Mutating a minibinder against a MarR family protein

The target is a MarR family protein from Eubacteriales: MEYVIRLKRIYLPADVSDGHRILVDRLWPRGVSKEKAQIEYWHKEIAPSQVLRNQFHGGKITYAQFKQLYMDELEGNPESGLFVDGCRKWLETDCVTFLFGTKNEEENNAVVLRDWIMKKLEMLAFPFD

The starting binder is: QLSPSRRAKLEKFLRYAESLYERARRRREERAAAGKDDEQSEAIESFIAFLRRRIEQARRFLQ

Co-folded model of the target and the binder:
Amino acid sequence: MEYVIRLKRIYLPADVSDGHRILVDRLWPRGVSKEKAQIEYWHKEIAPSQVLRNQFHGGKITYAQFKQLYMDELEGNPESGLFVDGCRKWLETDCVTFLFGTKNEEENNAVVLRDWIMKKLEMLAFPFD
Amino acid sequence: QLSPSRRAKLEKFLRYAESLYERARRRREERAAAGKDDEQSEAIESFIAFLRRRIEQARRFLQ
Repeated sequence: MEYVIRLKRIYLPADVSDGHRILVDRLWPRGVSKEKAQIEYWHKEIAPSQVLRNQFHGGKITYAQFKQLYMDELEGNPESGLFVDGCRKWLETDCVTFLFGTKNEEENNAVVLRDWIMKKLEMLAFPFD
Repeated sequence: QLSPSRRAKLEKFLRYAESLYERARRRREERAAAGKDDEQSEAIESFIAFLRRRIEQARRFLQ
């Protein structure tokens, strides 16, 4: 089975094709009610630290630097392994969509997280035979 | 048997899975010491069981 993790701005309308909708930002999006968001889980503990977020959005570091630093945070974060396992379980029943707020859809924390999670899922799914 | 490539991948799996197992067990112990026995504690136990089974399988393939 091929794992499908999609990325979507939380401000776009929810759709059944989104599967499991997981908010991966640290802060709740401004102007979005819980009813309108239709998120399944808000995993703010997996988001970049506030310091790292401020450095990136403040223009003090490049996206390449942000990406490496966030991956370092994920490697050291005790919650990350449980989140990988949670994604593994969700993917057994539907695709997963990571929701994020930023307008920059190509250079953001959700992109980094998806790629990192996909790598970890591949490692855990290694076929022994 | 195991090609060098597959053996290397299996060993990489083991290092990662064993690291996760140790962290999950430590976290379970911390939550138990704090008196927590909730859905998150149950999720940790489930993850520990999953990892234990996969680690055992991998070790048998390396023998």

All structures and effects on binding described here are computed predictions, not laboratory measurements.

What does p.Arg6Glu do in the binder's first helix, where Arg6 hydrogen-bonds to the backbone of target Pro127? The design ranks about the same, and the mutation is not kept. Glu6 gives up that bond and, along with binder Leu2, rests against target Phe128, so gains and losses may cancel.

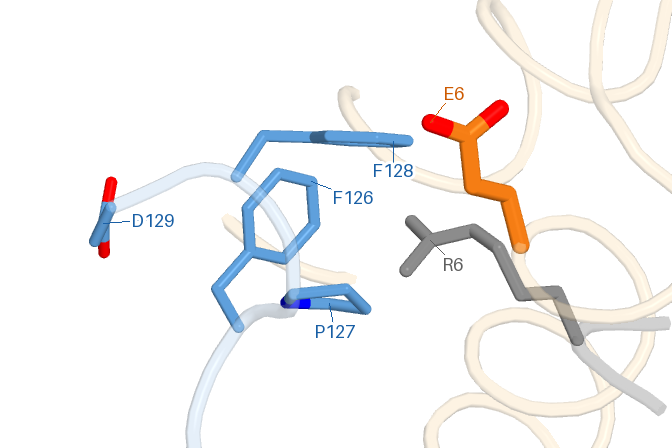
p.Arg6Glu near target Phe126 to Asp129, with the old side chain gray, the new one orange and target residues blue. The close-ups each come from a single predicted structure, whose polar contacts are dashed; some don't hold up in repeat predictions, and the text doesn't count them.

How does p.Ala58Phe fare in the second helix, where the alanine touches target Phe128? Predicted binding is stronger, making this the best design so far. Phe58 meets target Phe126, and binder Lys9 gains a salt bridge to target Glu122. The larger ring probably covers more of the target's aromatic tail.

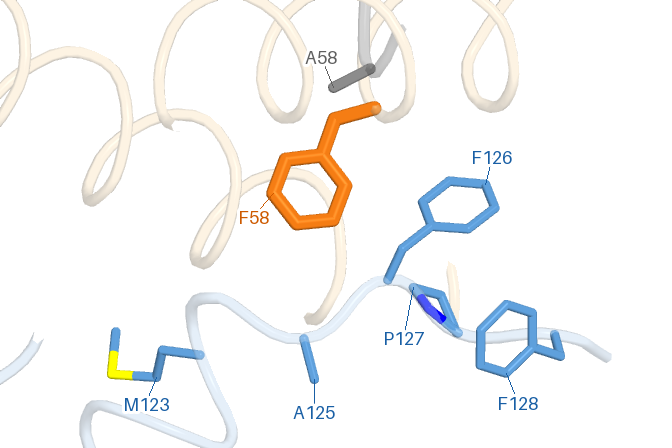
p.Ala58Phe beside target Phe126, Pro127 and Phe128.

What follows from p.Lys9Phe/p.Leu20Ile/p.Phe47Tyr, when Lys9 pairs with target Glu122, Leu20 touches target Leu124, and Phe47 lies against target Gly81, Leu82 and Asp85? The variant ranks far lower and is dropped. It cannot be placed reliably on the target, so no contacts explain the loss or single out one mutation.

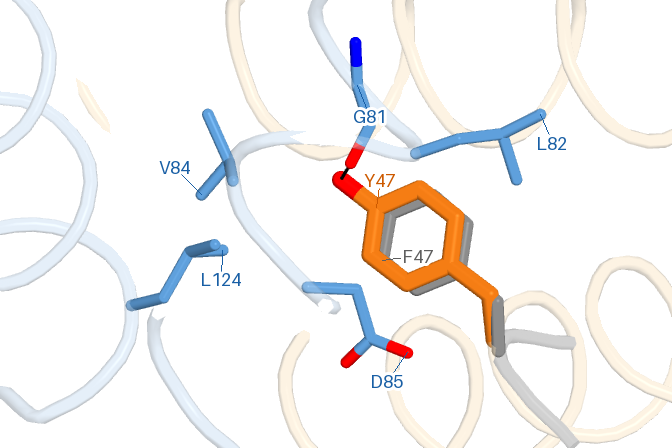
p.Phe47Tyr with target Gly81, Leu82 and Asp85.

Binder Arg6 now has no steady partner, Arg27 forms a salt bridge with target Glu79, and Gln40 grazes target Glu79 and Leu82. What does p.Arg6Glu/p.Arg27Met/p.Gln40Arg do? The modelled interface improves, and all three mutations carry forward. Glu6 touches target Phe128, Met27 settles against target Leu82, and Arg40 takes over the salt bridge from the second helix. Adding a nonpolar contact while preserving the charge pair may explain the gain, though neither change is tested alone.

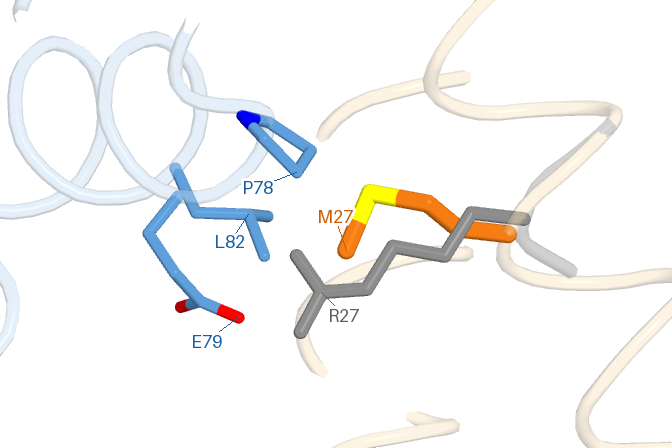
p.Arg27Met near target Pro78, Glu79 and Leu82.

In the binder's first helix, Phe13 contacts target Glu122 and Met123, while Tyr16 spans target Lys120, Met123 and Leu124. What happens with p.Phe13Ile/p.Tyr16Ile? Predicted binding is much weaker than for the best design so far. Each isoleucine reaches only target Met123, suggesting that these shorter, branched side chains cannot cover the surface the rings do.

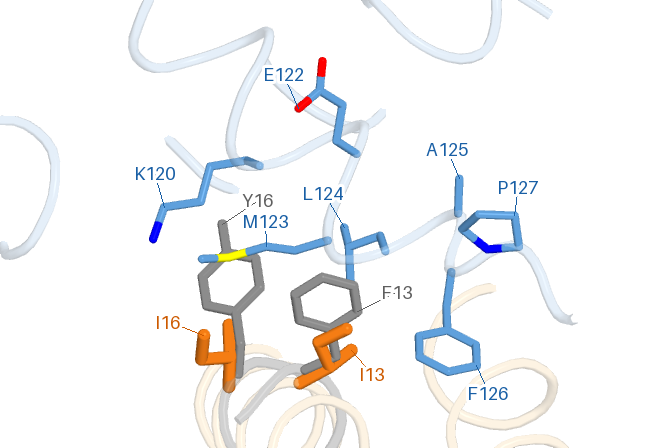
p.Phe13Ile/p.Tyr16Ile with target Lys120, Glu122, Met123 and Leu124.

How does p.Ala8Arg/p.Lys9Arg/p.Lys12Glu compare, given that Ala8 has no steady contact, Lys9 pairs with target Glu122, and Lys12 touches target Met123 near the positive target Lys119? The ranking hardly moves, and nothing is kept. Arg8 finds no partner, Arg9 preserves the salt bridge, and Glu12 still touches the methionine. Removing the like-charge pairing brings no evident benefit in this combination.

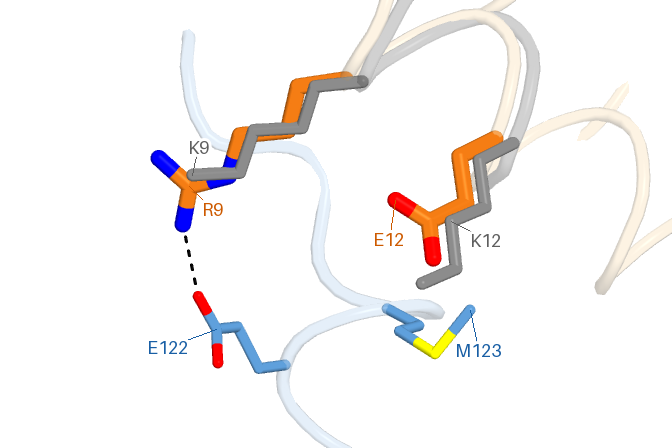
p.Lys9Arg/p.Lys12Glu beside target Glu122 and Met123.

Binder Ala17 only brushes target Leu124, and Arg40 pairs with target Glu79. Where does p.Ala17Phe/p.Arg40Lys rank? It ranks far lower and is set aside. Phe17 contacts target Met123 and Leu124, while Lys40 keeps the salt bridge and adds target Leu82. These contacts do not explain the drop, but elsewhere binder Leu2 and Glu6 leave target Phe128, and the bridge to target Glu122 breaks. Added bulk may alter how the first helix sits.

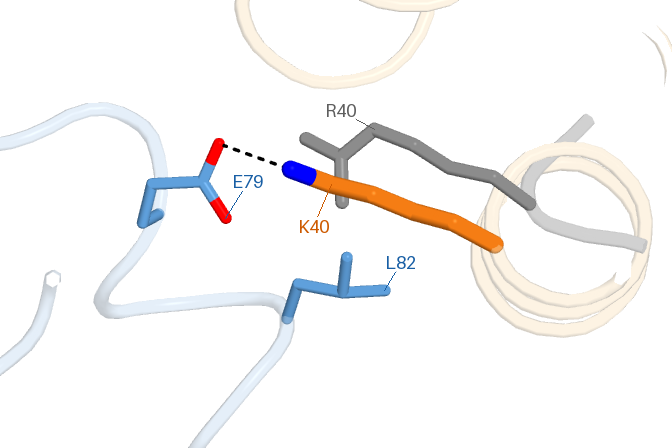
p.Arg40Lys with target Glu79 and Leu82.

What comes of p.Leu10Arg/p.Tyr16Phe/p.Phe50Tyr? Beforehand, Leu10 touches target Pro127 and Phe128, Tyr16 covers target Lys120, Met123 and Leu124, and Phe50 meets target Arg88 and Leu124. Predicted binding is far weaker, and no dependable bound arrangement emerges. Putting a charge against nonpolar residues could be costly, but so could removing or adding a ring hydroxyl.

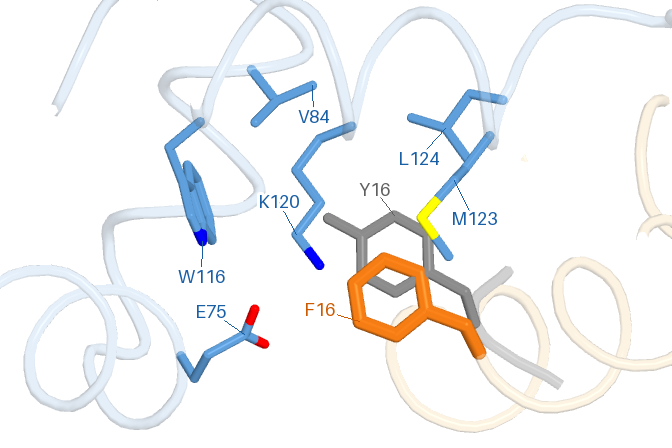
p.Tyr16Phe laid onto the earlier design's pose, near target Trp116, Lys120, Met123 and Leu124.

What does p.Tyr16Lys do alone, replacing the ring that lies across target Lys120, Met123 and Leu124? The modelled interface deteriorates sharply, so the tyrosine stays. Lys16 still touches target Met123 but brings its positive charge close to target Lys120. Lost packing and repulsion probably both contribute.

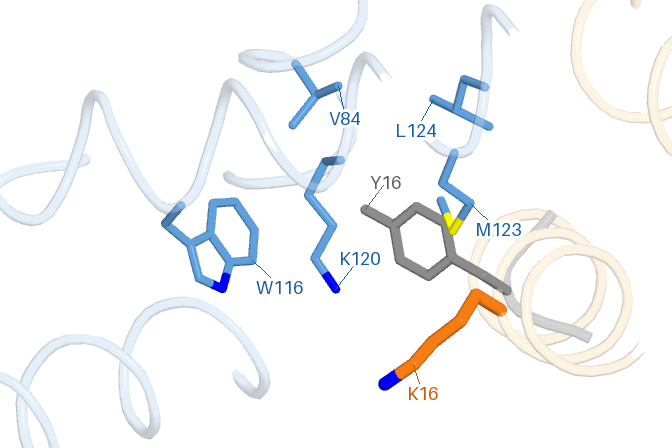
p.Tyr16Lys among target Trp116, Lys120, Met123 and Leu124.

With binder Phe13 against target Glu122 and Met123, and Phe50 against target Arg88 and Leu124, how does p.Phe13Tyr/p.Phe50His fare? It ranks lower than the best design so far. Tyr13 hydrogen-bonds to target Glu122 and His50 to target Arg88, but His50 misses target Leu124. The new bonds may not repay the lost packing and the cost of taking polar groups out of water.

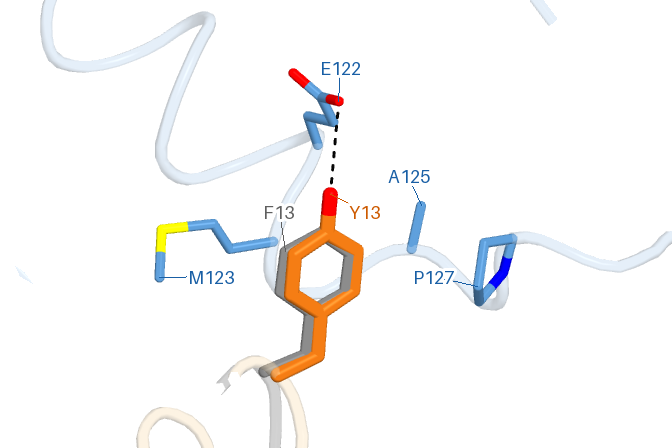
p.Phe13Tyr beside target Glu122 and Met123.

What is the effect of p.Lys9Arg alone, at the salt bridge to target Glu122? Predicted binding is essentially unchanged, and the lysine remains. Arg9 forms the same bridge, so either positive side chain appears to serve.

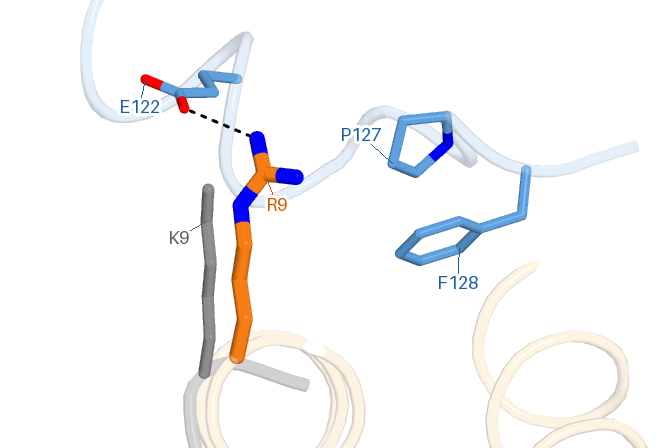
p.Lys9Arg near target Glu122, Pro127 and Phe128.

How does the interface respond to p.Tyr16Leu/p.Phe47Leu/p.Phe50Asn? Tyr16 starts on target Lys120, Met123 and Leu124, Phe47 on target Gly81, Leu82 and Asp85, and Phe50 on target Arg88 and Leu124. The modelled interface deteriorates greatly, and the binder shifts. Leu47 retains its partners, but Leu16 holds only target Lys120 and Asn50 scarcely reaches the target. The smaller side chains probably leave too little surface to hold the binder in position.

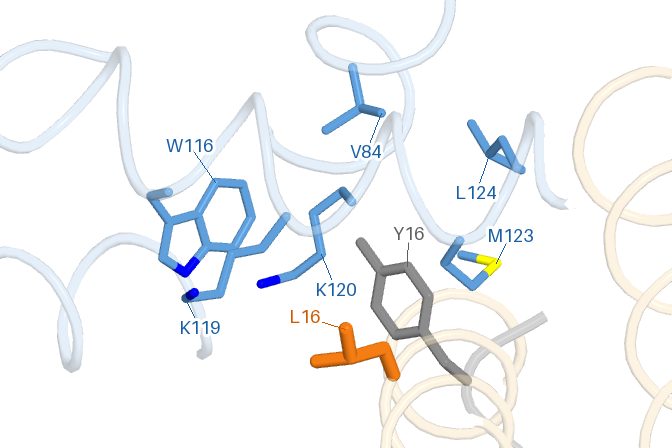
p.Tyr16Leu with target Lys120, Met123 and Leu124.

What about p.Ala17Phe/p.Phe50Asp, where Ala17 skims target Leu124 and Phe50 leans on target Arg88 and Leu124? This pair ranks far lower, with no trustworthy placement on the target. Aspartate could in principle pair with the arginine, but it offers little nonpolar surface. The bulk of Phe17 may also be responsible.

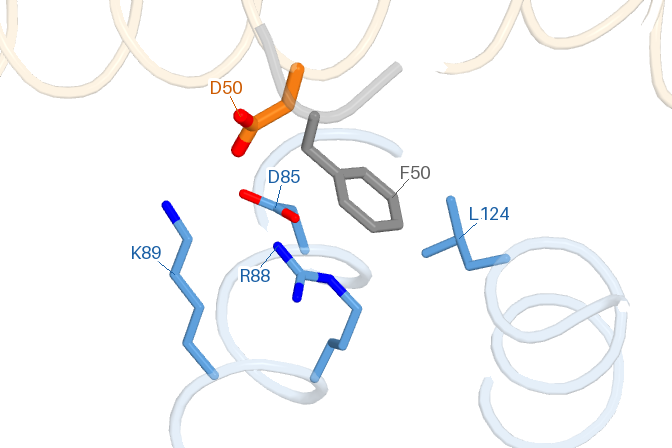
p.Phe50Asp near target Asp85, Arg88, Lys89 and Leu124.

What does p.Phe47His change, where the binder's second helix lies against target Gly81, Leu82 and Asp85? The design ranks about level, so the mutation is not adopted. His47 touches the same residues, suggesting that a smaller, more polar ring also fits, although binder Lys9 loses its salt bridge.

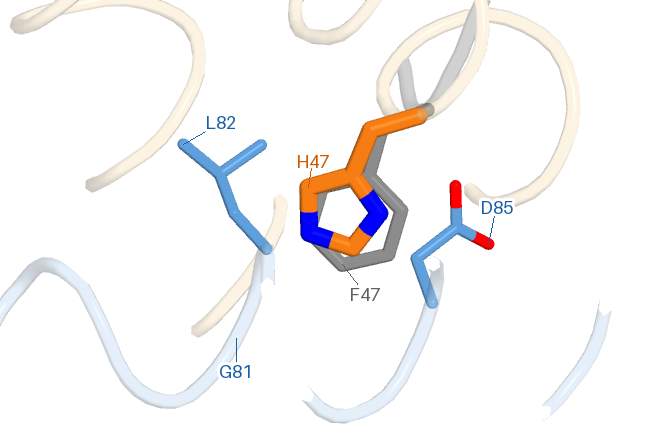
p.Phe47His beside target Gly81, Leu82 and Asp85.

Binder Leu2, in a loop, touches target Phe128, Phe13 meets target Glu122 and Met123, and Gln57 contacts target Phe126. What results from p.Leu2Ala/p.Phe13Tyr/p.Gln57Phe? Predicted binding is weaker, and none is kept. Ala2 loses its contact, Tyr13 again hydrogen-bonds to target Glu122, and Phe57 stays on target Phe126. Both rounds containing Tyr13 rank lower, which hints at an unhelpful hydroxyl without isolating it.

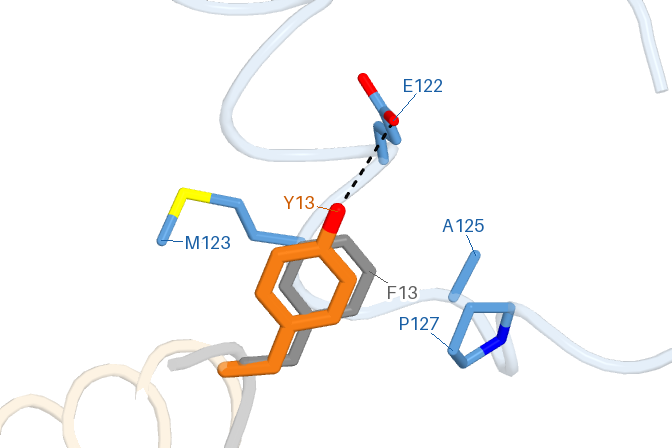
p.Phe13Tyr with target Glu122, Met123, Ala125 and Pro127.

How does p.Leu10Gly/p.Phe47His fare, with Leu10 on target Pro127 and Phe128, and Phe47 on target Gly81, Leu82 and Asp85? It ranks higher, and both mutations are kept. His47 retains its neighbors and adds a hydrogen bond to the backbone of target Gly81. Gly10 hardly touches target Phe126, but binder Lys9 and Phe13 now reach that ring, with Lys9 giving up its salt bridge. Target Phe128 leaves binder Leu2 and Glu6 and gains binder Arg54. Since His47 alone makes little difference, removing the leucine may let the target's tail settle differently, perhaps in concert with the histidine.

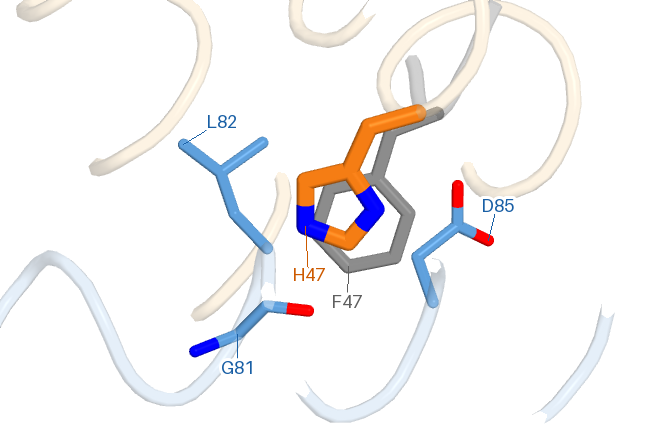
p.Phe47His with target Gly81, Leu82 and Asp85.

The best design overall carries p.Arg6Glu/p.Leu10Gly/p.Arg27Met/p.Gln40Arg/p.Phe47His/p.Ala58Phe, ranks far higher than the start and has a confidently predicted interface: QLSPSERAKGEKFLRYAESLYERARRMREERAAAGKDDERSEAIESHIAFLRRRIEQFRRFLQ

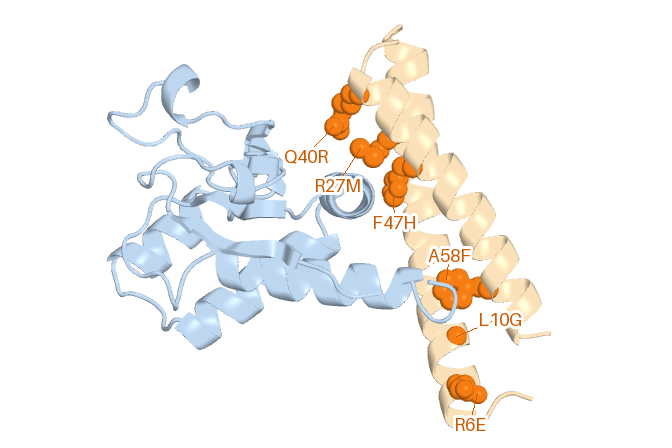
The final complex, with the target pale blue, the binder pale orange and side chains that differ from the start as orange spheres.

For this target, the predictions favor aromatic side chains against the stretch from Met123 to Phe128. Binder Tyr16 covers target Lys120, Met123 and Leu124, Phe13 spans target Met123 and Phe126, and Phe58 and Phe61 meet target Phe128. Single mutations support Tyr16 and Phe58 most directly. Binder Arg54 adds a hydrogen bond to the backbone of target Leu124 and a salt bridge to target Asp129, while a glycine at binder position 10 appears to leave useful room.

Along target Glu79 to Arg88, the favored binder offers a positive Arg40 to Glu79, nonpolar Met27 and Ile44 to Leu82, a histidine or phenylalanine at position 47 to Gly81, and Phe50 to Arg88. The predictions disfavor lysine at binder position 16 and, on the evidence of combined mutations only, other replacements of Tyr16, replacements of Phe13 or Phe50, and phenylalanine at position 17. An extra hydrogen bond is no guarantee of stronger predicted binding.